# Designing a minibinder against S-adenosylmethionine tRNA ribosyltransferase

The target is bacterial S-adenosylmethionine tRNA ribosyltransferase.

Target sequence: MMASSVELEDAILRLLEERGADKTICPSEAARVVAGEDWRESMPAVREAAHRLVSRGSIVVTQEGEVVDGNTARGPVRLRLR

Starting binder sequence: SLYEEMKSLTIKIATLMKKLKLNKDSVESVVDSFKDELYEFLVIALESVAKKVSGKTSSDAIQLKKAMKELKEKAELAMIIEAIKNQ

Co-folded model of the target and the binder:
């Protein structure tokens, strides 16, 4: 079962709201919530969902506490409410 | 096992990073990369931490650098094993 971008956007926002302002999540957490054991298949869709949320100004992508461009970042990123 | 050794090192690294007051995102990225078995990401995260602590000479920093080097080597071995299984 493949999760839609909208479902993944909603999962990202819910997780961040539950976690709290100034806290971060790994994108795989959203994938796991929606797709369970098949979360790896959803990772491209999670990245697209995060992209759309960044474009809307809802979230930022971070590495080591610094906001980065998720398109050029190398290595693991985290997501945070803006 | 290789997995259990890596788990033990990850816990030690996370503890030392917290003692050295390194950024919480950095700690979580190391832990989450290991938990997700994303070993290439784990290596990149460890390399980034190594840069941040390269000039530090405290006992905790020395232990951290040593543990990170060991975990990086094990993660690279795990990637090789996985590549062989997928041939």
């Amino acid at each position: 079962m493949m999760a839609s971008s909208v479902e993944l956007e909603d999962a990202i926002l819910r997780l961040l709201e539950e976690r709290g302002a100034d806290k971060t999540i790994c994108p795989s957490e959203a994938a796991r919530v929606v797709a369970g054991e098949d979360w790896r298949e959803s990772m491209p869709a999670v990245r697209e969902a995060a992209h759309r949320l960044v474009s809307r100004g809802s979230i930022v992508v971070t590495q080591e506490g610094e906001v980065v461009d998720g398109n050029t970042a190398r290595g693991p990123v985290r997501l945070r409410l803006r | 096992s290789l997995y259990e050794e890596m788990k033990s090192l990850t816990i030690k690294i996370a503890t030392l990073m917290k003692k050295l007051k390194l950024n919480k995102d950095s700690v979580e990225s190391v832990v989450d990369s290991f938990k997700d078995e994303l070993y290439e990401f784990l290596v990149i995260a460890l390399e980034s931490v190594a840069k941040k602590v390269s000039g530090k000479t405290s006992s905790d920093a020395i232990q951290l650098k040593k543990a990170m080097k060991e975990l990086k080597e094990k993660a690279e071995l795990a990637m090789i094993i996985e590549a062989i299984k997928n041939q």

Every structure and outcome here is a computed prediction rather than a measurement.

## Trial 1: S48R

Does the S48R variant gain or lose affinity for the target?

Prediction: Neither; affinity is about the same.

In binder helix 3, S48 hydrogen-bonds to target E64. Arginine bonds to the backbone of target R74 instead, while binder S26 picks up E64. Binder N23 and A45 lose their packing against target E64 and P76, respectively. The gains and losses may cancel, and the starting design remains the running best.

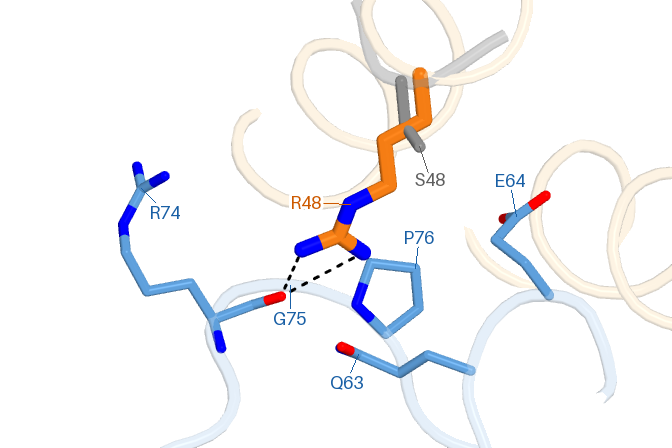
S48R, with the old side chain gray, the new one orange, and target residues including E64, R74 and P76 blue. Throughout, dashed lines are the polar contacts of just the one model drawn; the text counts only contacts that most of the models share.

## Trial 2: D25T

Does D25T leave binding unchanged?

Prediction: No, binding goes down sharply.

D25, in binder helix 2, hydrogen-bonds to target T24, T62 and the G65 backbone, and rests against E64 and R78. With threonine, the binder cannot be placed reliably on the target. A single hydroxyl probably cannot sustain the carboxylate's network, and D25 stays.

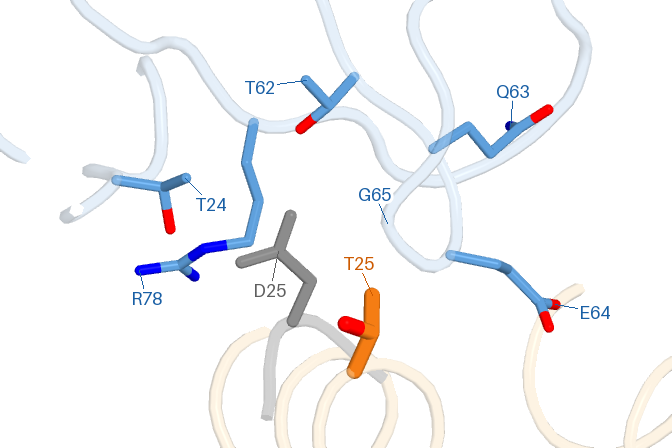
D25T among target T24, T62, G65 and R78.

## Trial 3: D25Y

Does D25Y undermine what the running best already does well?

Prediction: Yes, it undermines binding severely.

Tyrosine also leaves the complex uncertain. Since both a small and a large neutral side chain fail, the site around target T24 and T62 seems to favor a compact acid. Aspartate is retained.

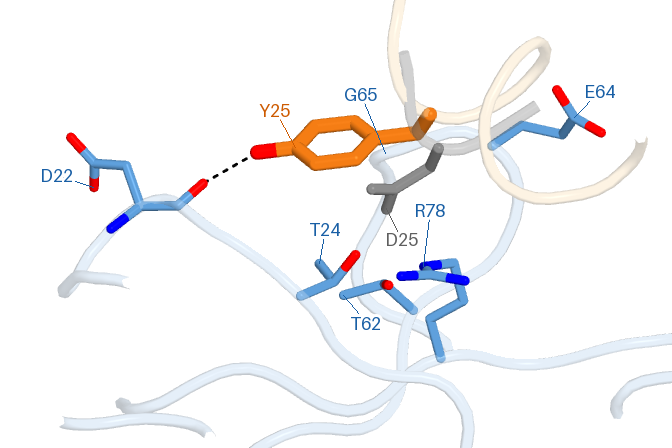
D25Y beside target D22, T24, T62 and R78.

## Trial 4: D36L

Is this binder improved by D36L?

Prediction: It appears not; binding worsens greatly.

Binder D36, in helix 2, forms a hydrogen bond with target S28 and a salt bridge with R32. It also lies against target W39 and makes a backbone hydrogen bond with R40. Leucine has a similar shape but no polar group, which may explain why no dependable binding mode emerges. D36 stays.

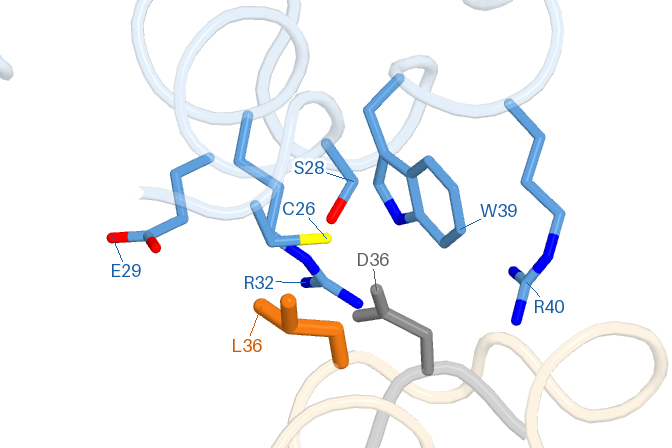
D36L with target S28, R32, W39 and R40.

## Trial 5: K35S

Does the K35S variant represent an improvement in binding?

Prediction: No, a large regression.

K35, in binder helix 2, only grazes target R32, yet serine leaves the binder's placement in doubt. The contacts do not explain this loss. Lysine is kept.

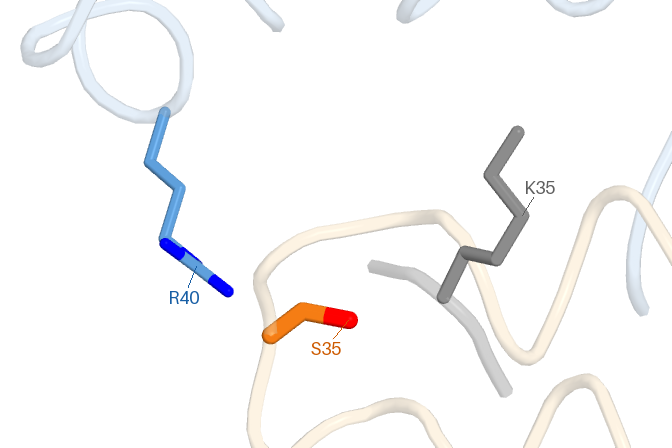
K35S laid onto the earlier design's pose, near target R40.

## Trial 6: D32K

If we make D32K, do we lose affinity?

Prediction: Yes, affinity falls steeply.

Binder D32, in helix 2, touches target C26 and pairs with R78, although it also sits near the negative E29. Lysine might suit target E29, but it yields no convincing complex. Turning attraction to R78 into repulsion probably outweighs any benefit, and D32 remains.

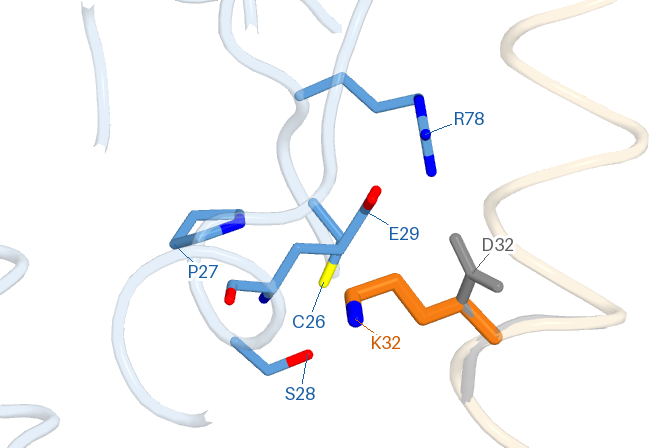
D32K laid onto the earlier design's pose, with target C26, E29 and R78.

## Trial 7: N23S

Does the N23S variant gain or lose affinity?

Prediction: It loses affinity.

From a binder loop, N23 packs against target E64 and hydrogen-bonds to the G65 backbone. Serine only brushes E64, and binder D25 loses its bond to target T62. The shorter side chain seems to lack the necessary reach, and N23 is kept.

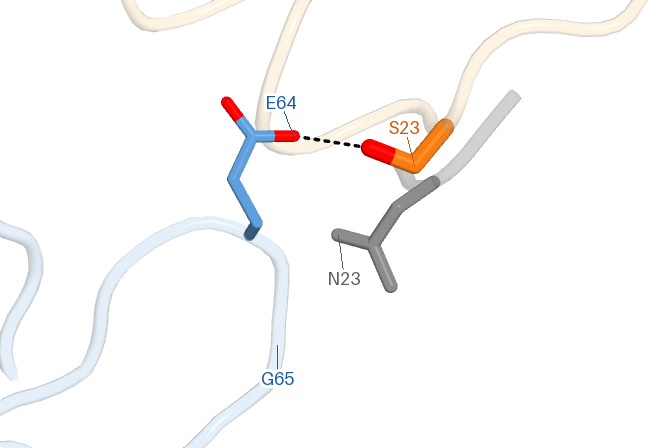
N23S next to target E64 and G65.

## Trial 8: D36Y

Does D36Y leave binding unchanged?

Prediction: No, binding drops greatly.

An aromatic ring could in principle stack on target W39, but this variant finds no reliable fit. As with leucine, removing the carboxylate that engages target S28 and R32 is the likely cost. The running best stands.

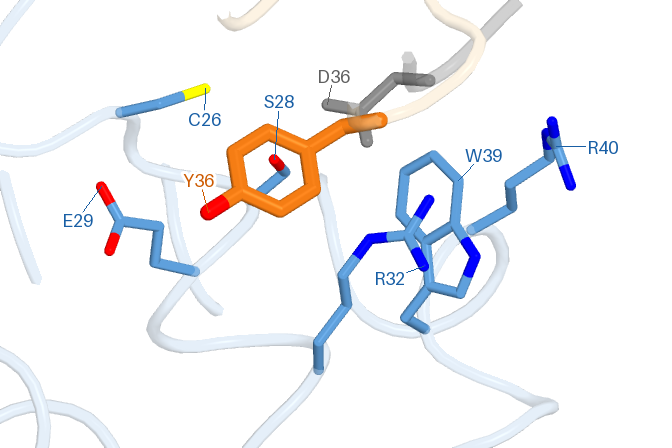
D36Y among target S28, R32, W39 and R40.

## Trial 9: K52H

Does K52H undermine what the running best already does well?

Prediction: Yes, by a wide margin.

K52, in binder helix 3, lies against target E64 and forms a salt bridge with it. With histidine, the arrangement of the complex becomes uncertain. Shorter and mostly neutral, histidine probably cannot maintain that pairing. K52 stays.

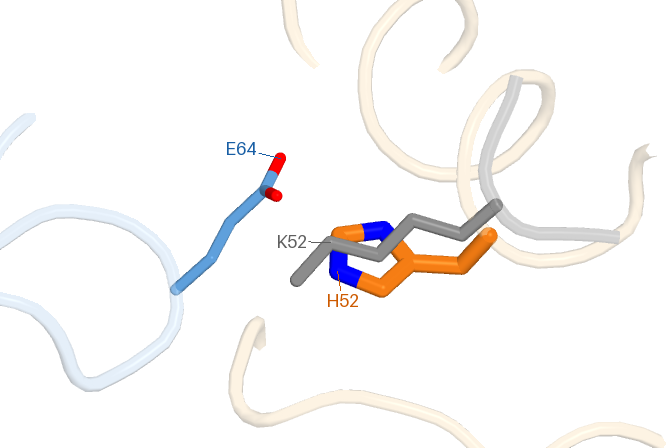
K52H laid onto the earlier design's pose, beside target E64.

## Trial 10: F41D

Is this binder improved by F41D?

Prediction: It appears so; binding improves.

In binder helix 3, aspartate rests on target G75 and P76, just as phenylalanine does. Elsewhere, binder N23 loses its bond to target G65, and binder D25 loses its bond to target T62 and its packing against E64. These contacts do not explain the gain, though extra negative charge may suit this arginine-rich face. F41D joins the running best.

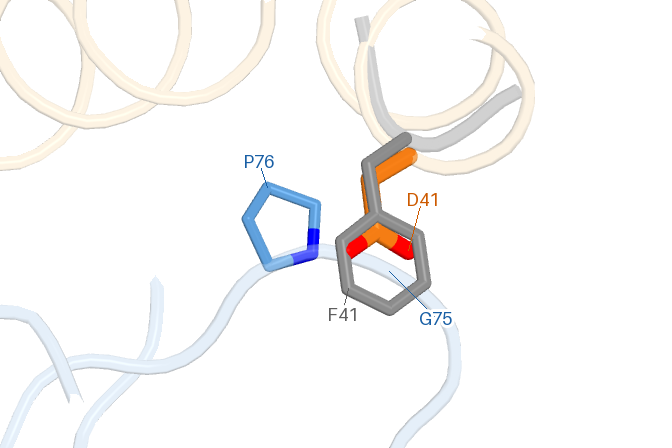
F41D against target G75 and P76.

## Trial 11: K24E

Does the K24E variant represent an improvement in binding?

Prediction: Yes, an improvement.

Binder K24, in helix 2, puts a positive charge near target K23. Glutamate forms a salt bridge with that same lysine, and exchanging repulsion for attraction is the likely source of the gain. K24E is carried forward with F41D.

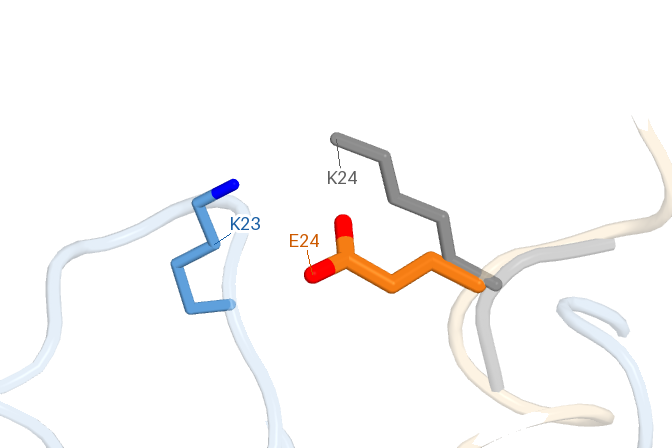
K24E beside target K23.

## Trial 12: S33Q

If we make S33Q, do we lose affinity?

Prediction: Yes, affinity falls.

S33, in binder helix 2, hardly reaches target P76. Glutamine packs against it, but binder S29 loses its own contact with P76, and binder D41 loses target G75. The longer side chain may push its neighbors out of place. S33 is retained.

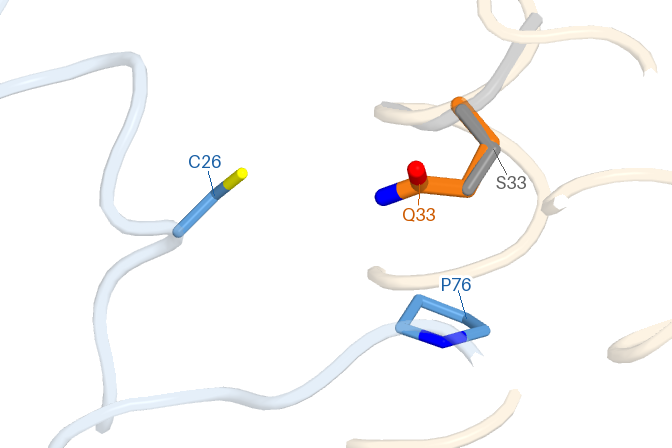
S33Q with target C26 and P76.

## Trial 13: D32F

Does the D32F variant gain or lose affinity?

Prediction: It loses affinity.

Phenylalanine packs against target C26 and E29, removing the repulsion with E29 but also the salt bridge to R78. Together with D32K, this suggests that the bridge is worth its awkward neighbor. Binder D32 stays.

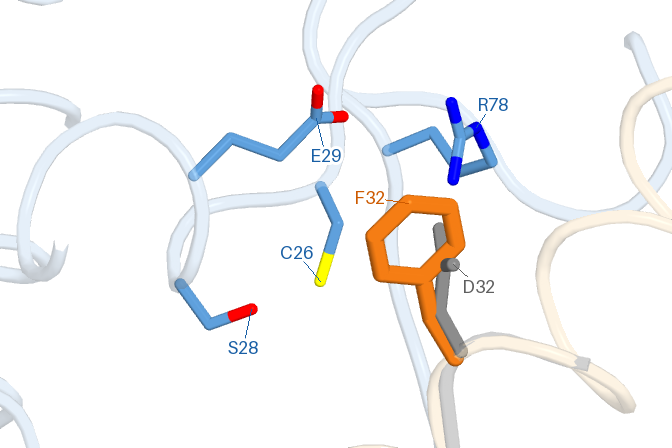
D32F among target C26, S28, E29 and R78.

## Trial 14: S29T

Does S29T leave binding unchanged?

Prediction: Yes, essentially unchanged.

At this position in binder helix 2, both serine and threonine touch target P76. Binder I44 gains contact with that proline as A45 loses it, and binder D41 loses target G75. The interface seems to absorb one extra methyl group without benefit, and the replacement is not kept.

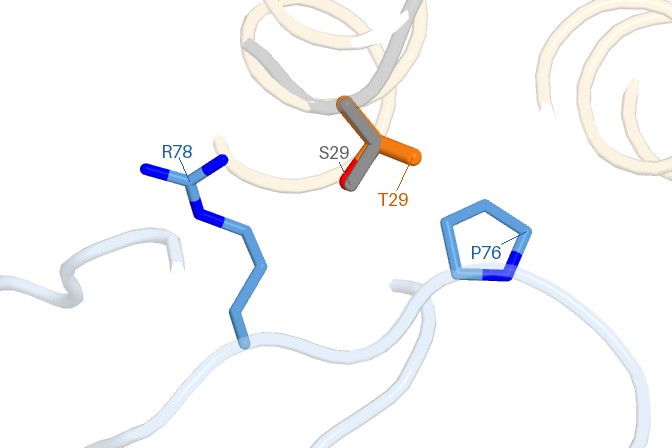
S29T near target P76 and R78.

## Trial 15: S29I

Does S29I undermine what the running best already does well?

Prediction: Yes, it undermines binding severely.

Where serine and threonine fit against target P76, isoleucine gives no trustworthy complex. Its greater bulk, its lack of a hydroxyl, or both could be responsible. Binder S29 remains.

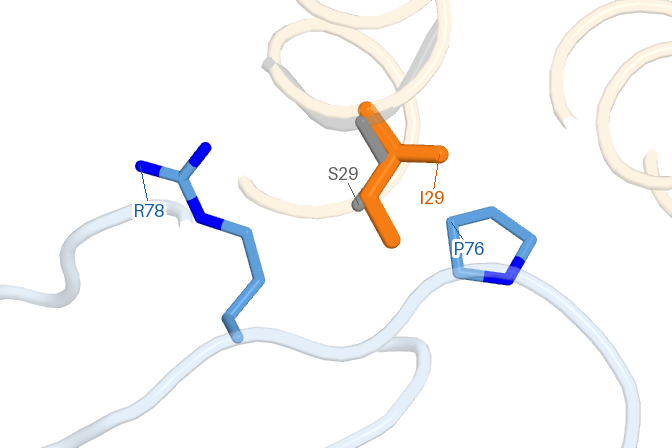
S29I near target P76 and R78.

## Trial 16: A78E

Is this binder improved by A78E?

Prediction: It appears not; little changes.

Neither alanine nor glutamate at this position in binder helix 4 makes a lasting contact with the target. Negative charge added away from the interface seems to offer little, and A78 stays.

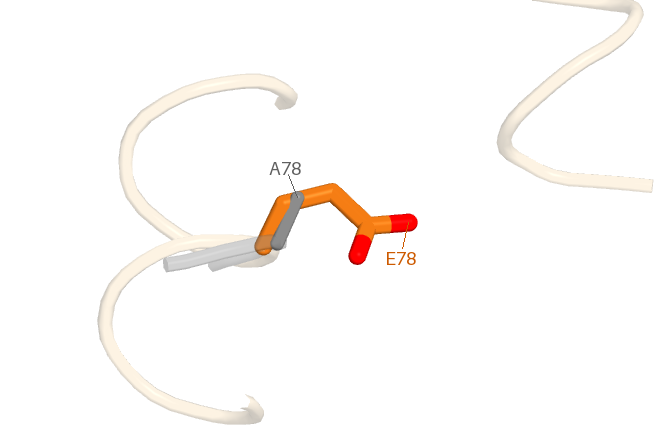
A78E, with no target residue close enough to draw.

## Trial 17: D36Q

Does the D36Q variant represent an improvement in binding?

Prediction: No, a large regression.

Glutamine can form hydrogen bonds, yet the binder again has no clear placement. Like leucine and tyrosine, it cannot make the salt bridge to target R32, which points to charge, perhaps along with short length, as the requirement. D36 is kept.

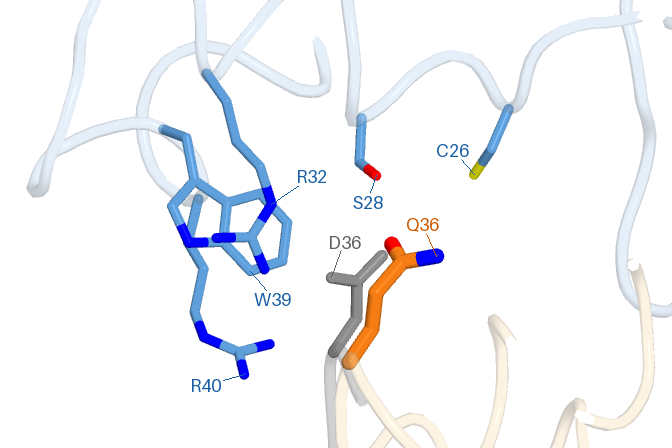
D36Q with target S28, R32, W39 and R40.

## Trial 18: L38G

If we make L38G, do we lose affinity?

Prediction: No, we gain it.

This binder loop position has no consistent target contact before or after, so contacts cannot account for the gain. Glycine permits unusual backbone angles and may help the loop position helices 2 and 3. L38G joins the running best.

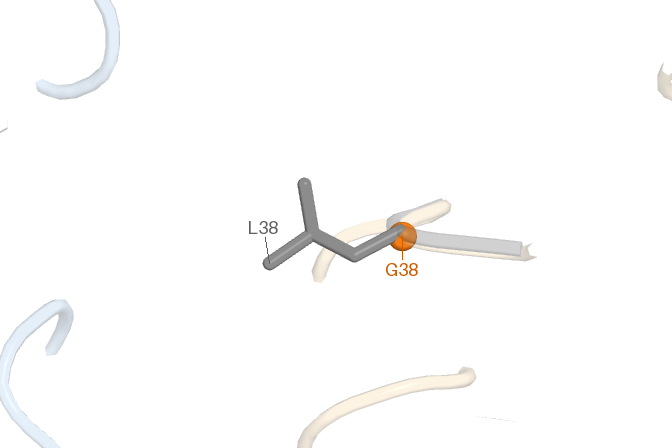
L38G, with no target residue close enough to draw.

## Trial 19: E37Y

Does the E37Y variant gain or lose affinity?

Prediction: It loses a great deal.

Binder E37, in the same loop, only skims target R40, but tyrosine leaves the binding mode unresolved. So slight a contact does not explain the drop; lost long-range attraction or a disturbed loop might. E37 stays.

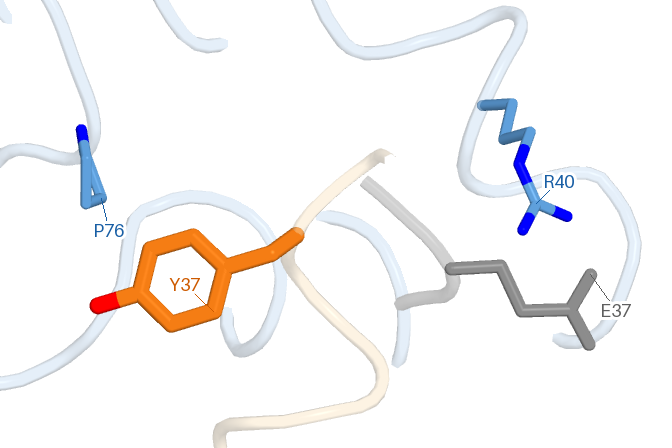
E37Y laid onto the earlier design's pose, with target R40 and P76.

## The final design and what the target wants

The overall best is K24E/L38G/F41D, predicted to bind far better than the start, with a confidently modelled interface.

Final sequence: SLYEEMKSLTIKIATLMKKLKLNEDSVESVVDSFKDEGYEDLVIALESVAKKVSGKTSSDAIQLKKAMKELKEKAELAMIIEAIKNQ

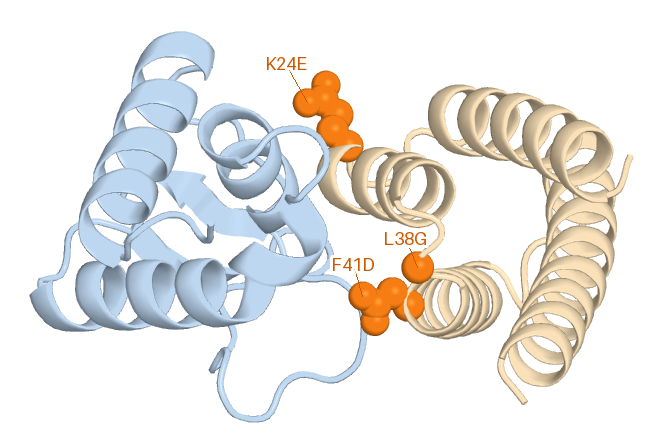
The whole final complex, with the target pale blue, the binder pale orange, and the K24E/L38G/F41D replacements as orange spheres.

The predictions favor an acidic helix 2 on the binder, with E24 paired to target K23, E28 and D32 to target R78, and D36 to target R32. Aspartate looks especially valuable at binder position 36 and at position 25, which hydrogen-bonds to target T24 and T62 in the final model. Target E64 is met by the binder's positive K52 and polar N23 and S48.

Along target R74, G75 and P76, the favored binder offers I44, A45 and small side chains at 29 and 33, with aspartate preferred to phenylalanine at 41. In the binder's loop, glycine is preferred to leucine at 38.

The predictions argue against removing the charges of binder D25, D32, D36 or K52, shortening N23, or crowding target P76. They also counsel care with binder K35 and E37, which make little direct contact yet prove costly in the replacements tried.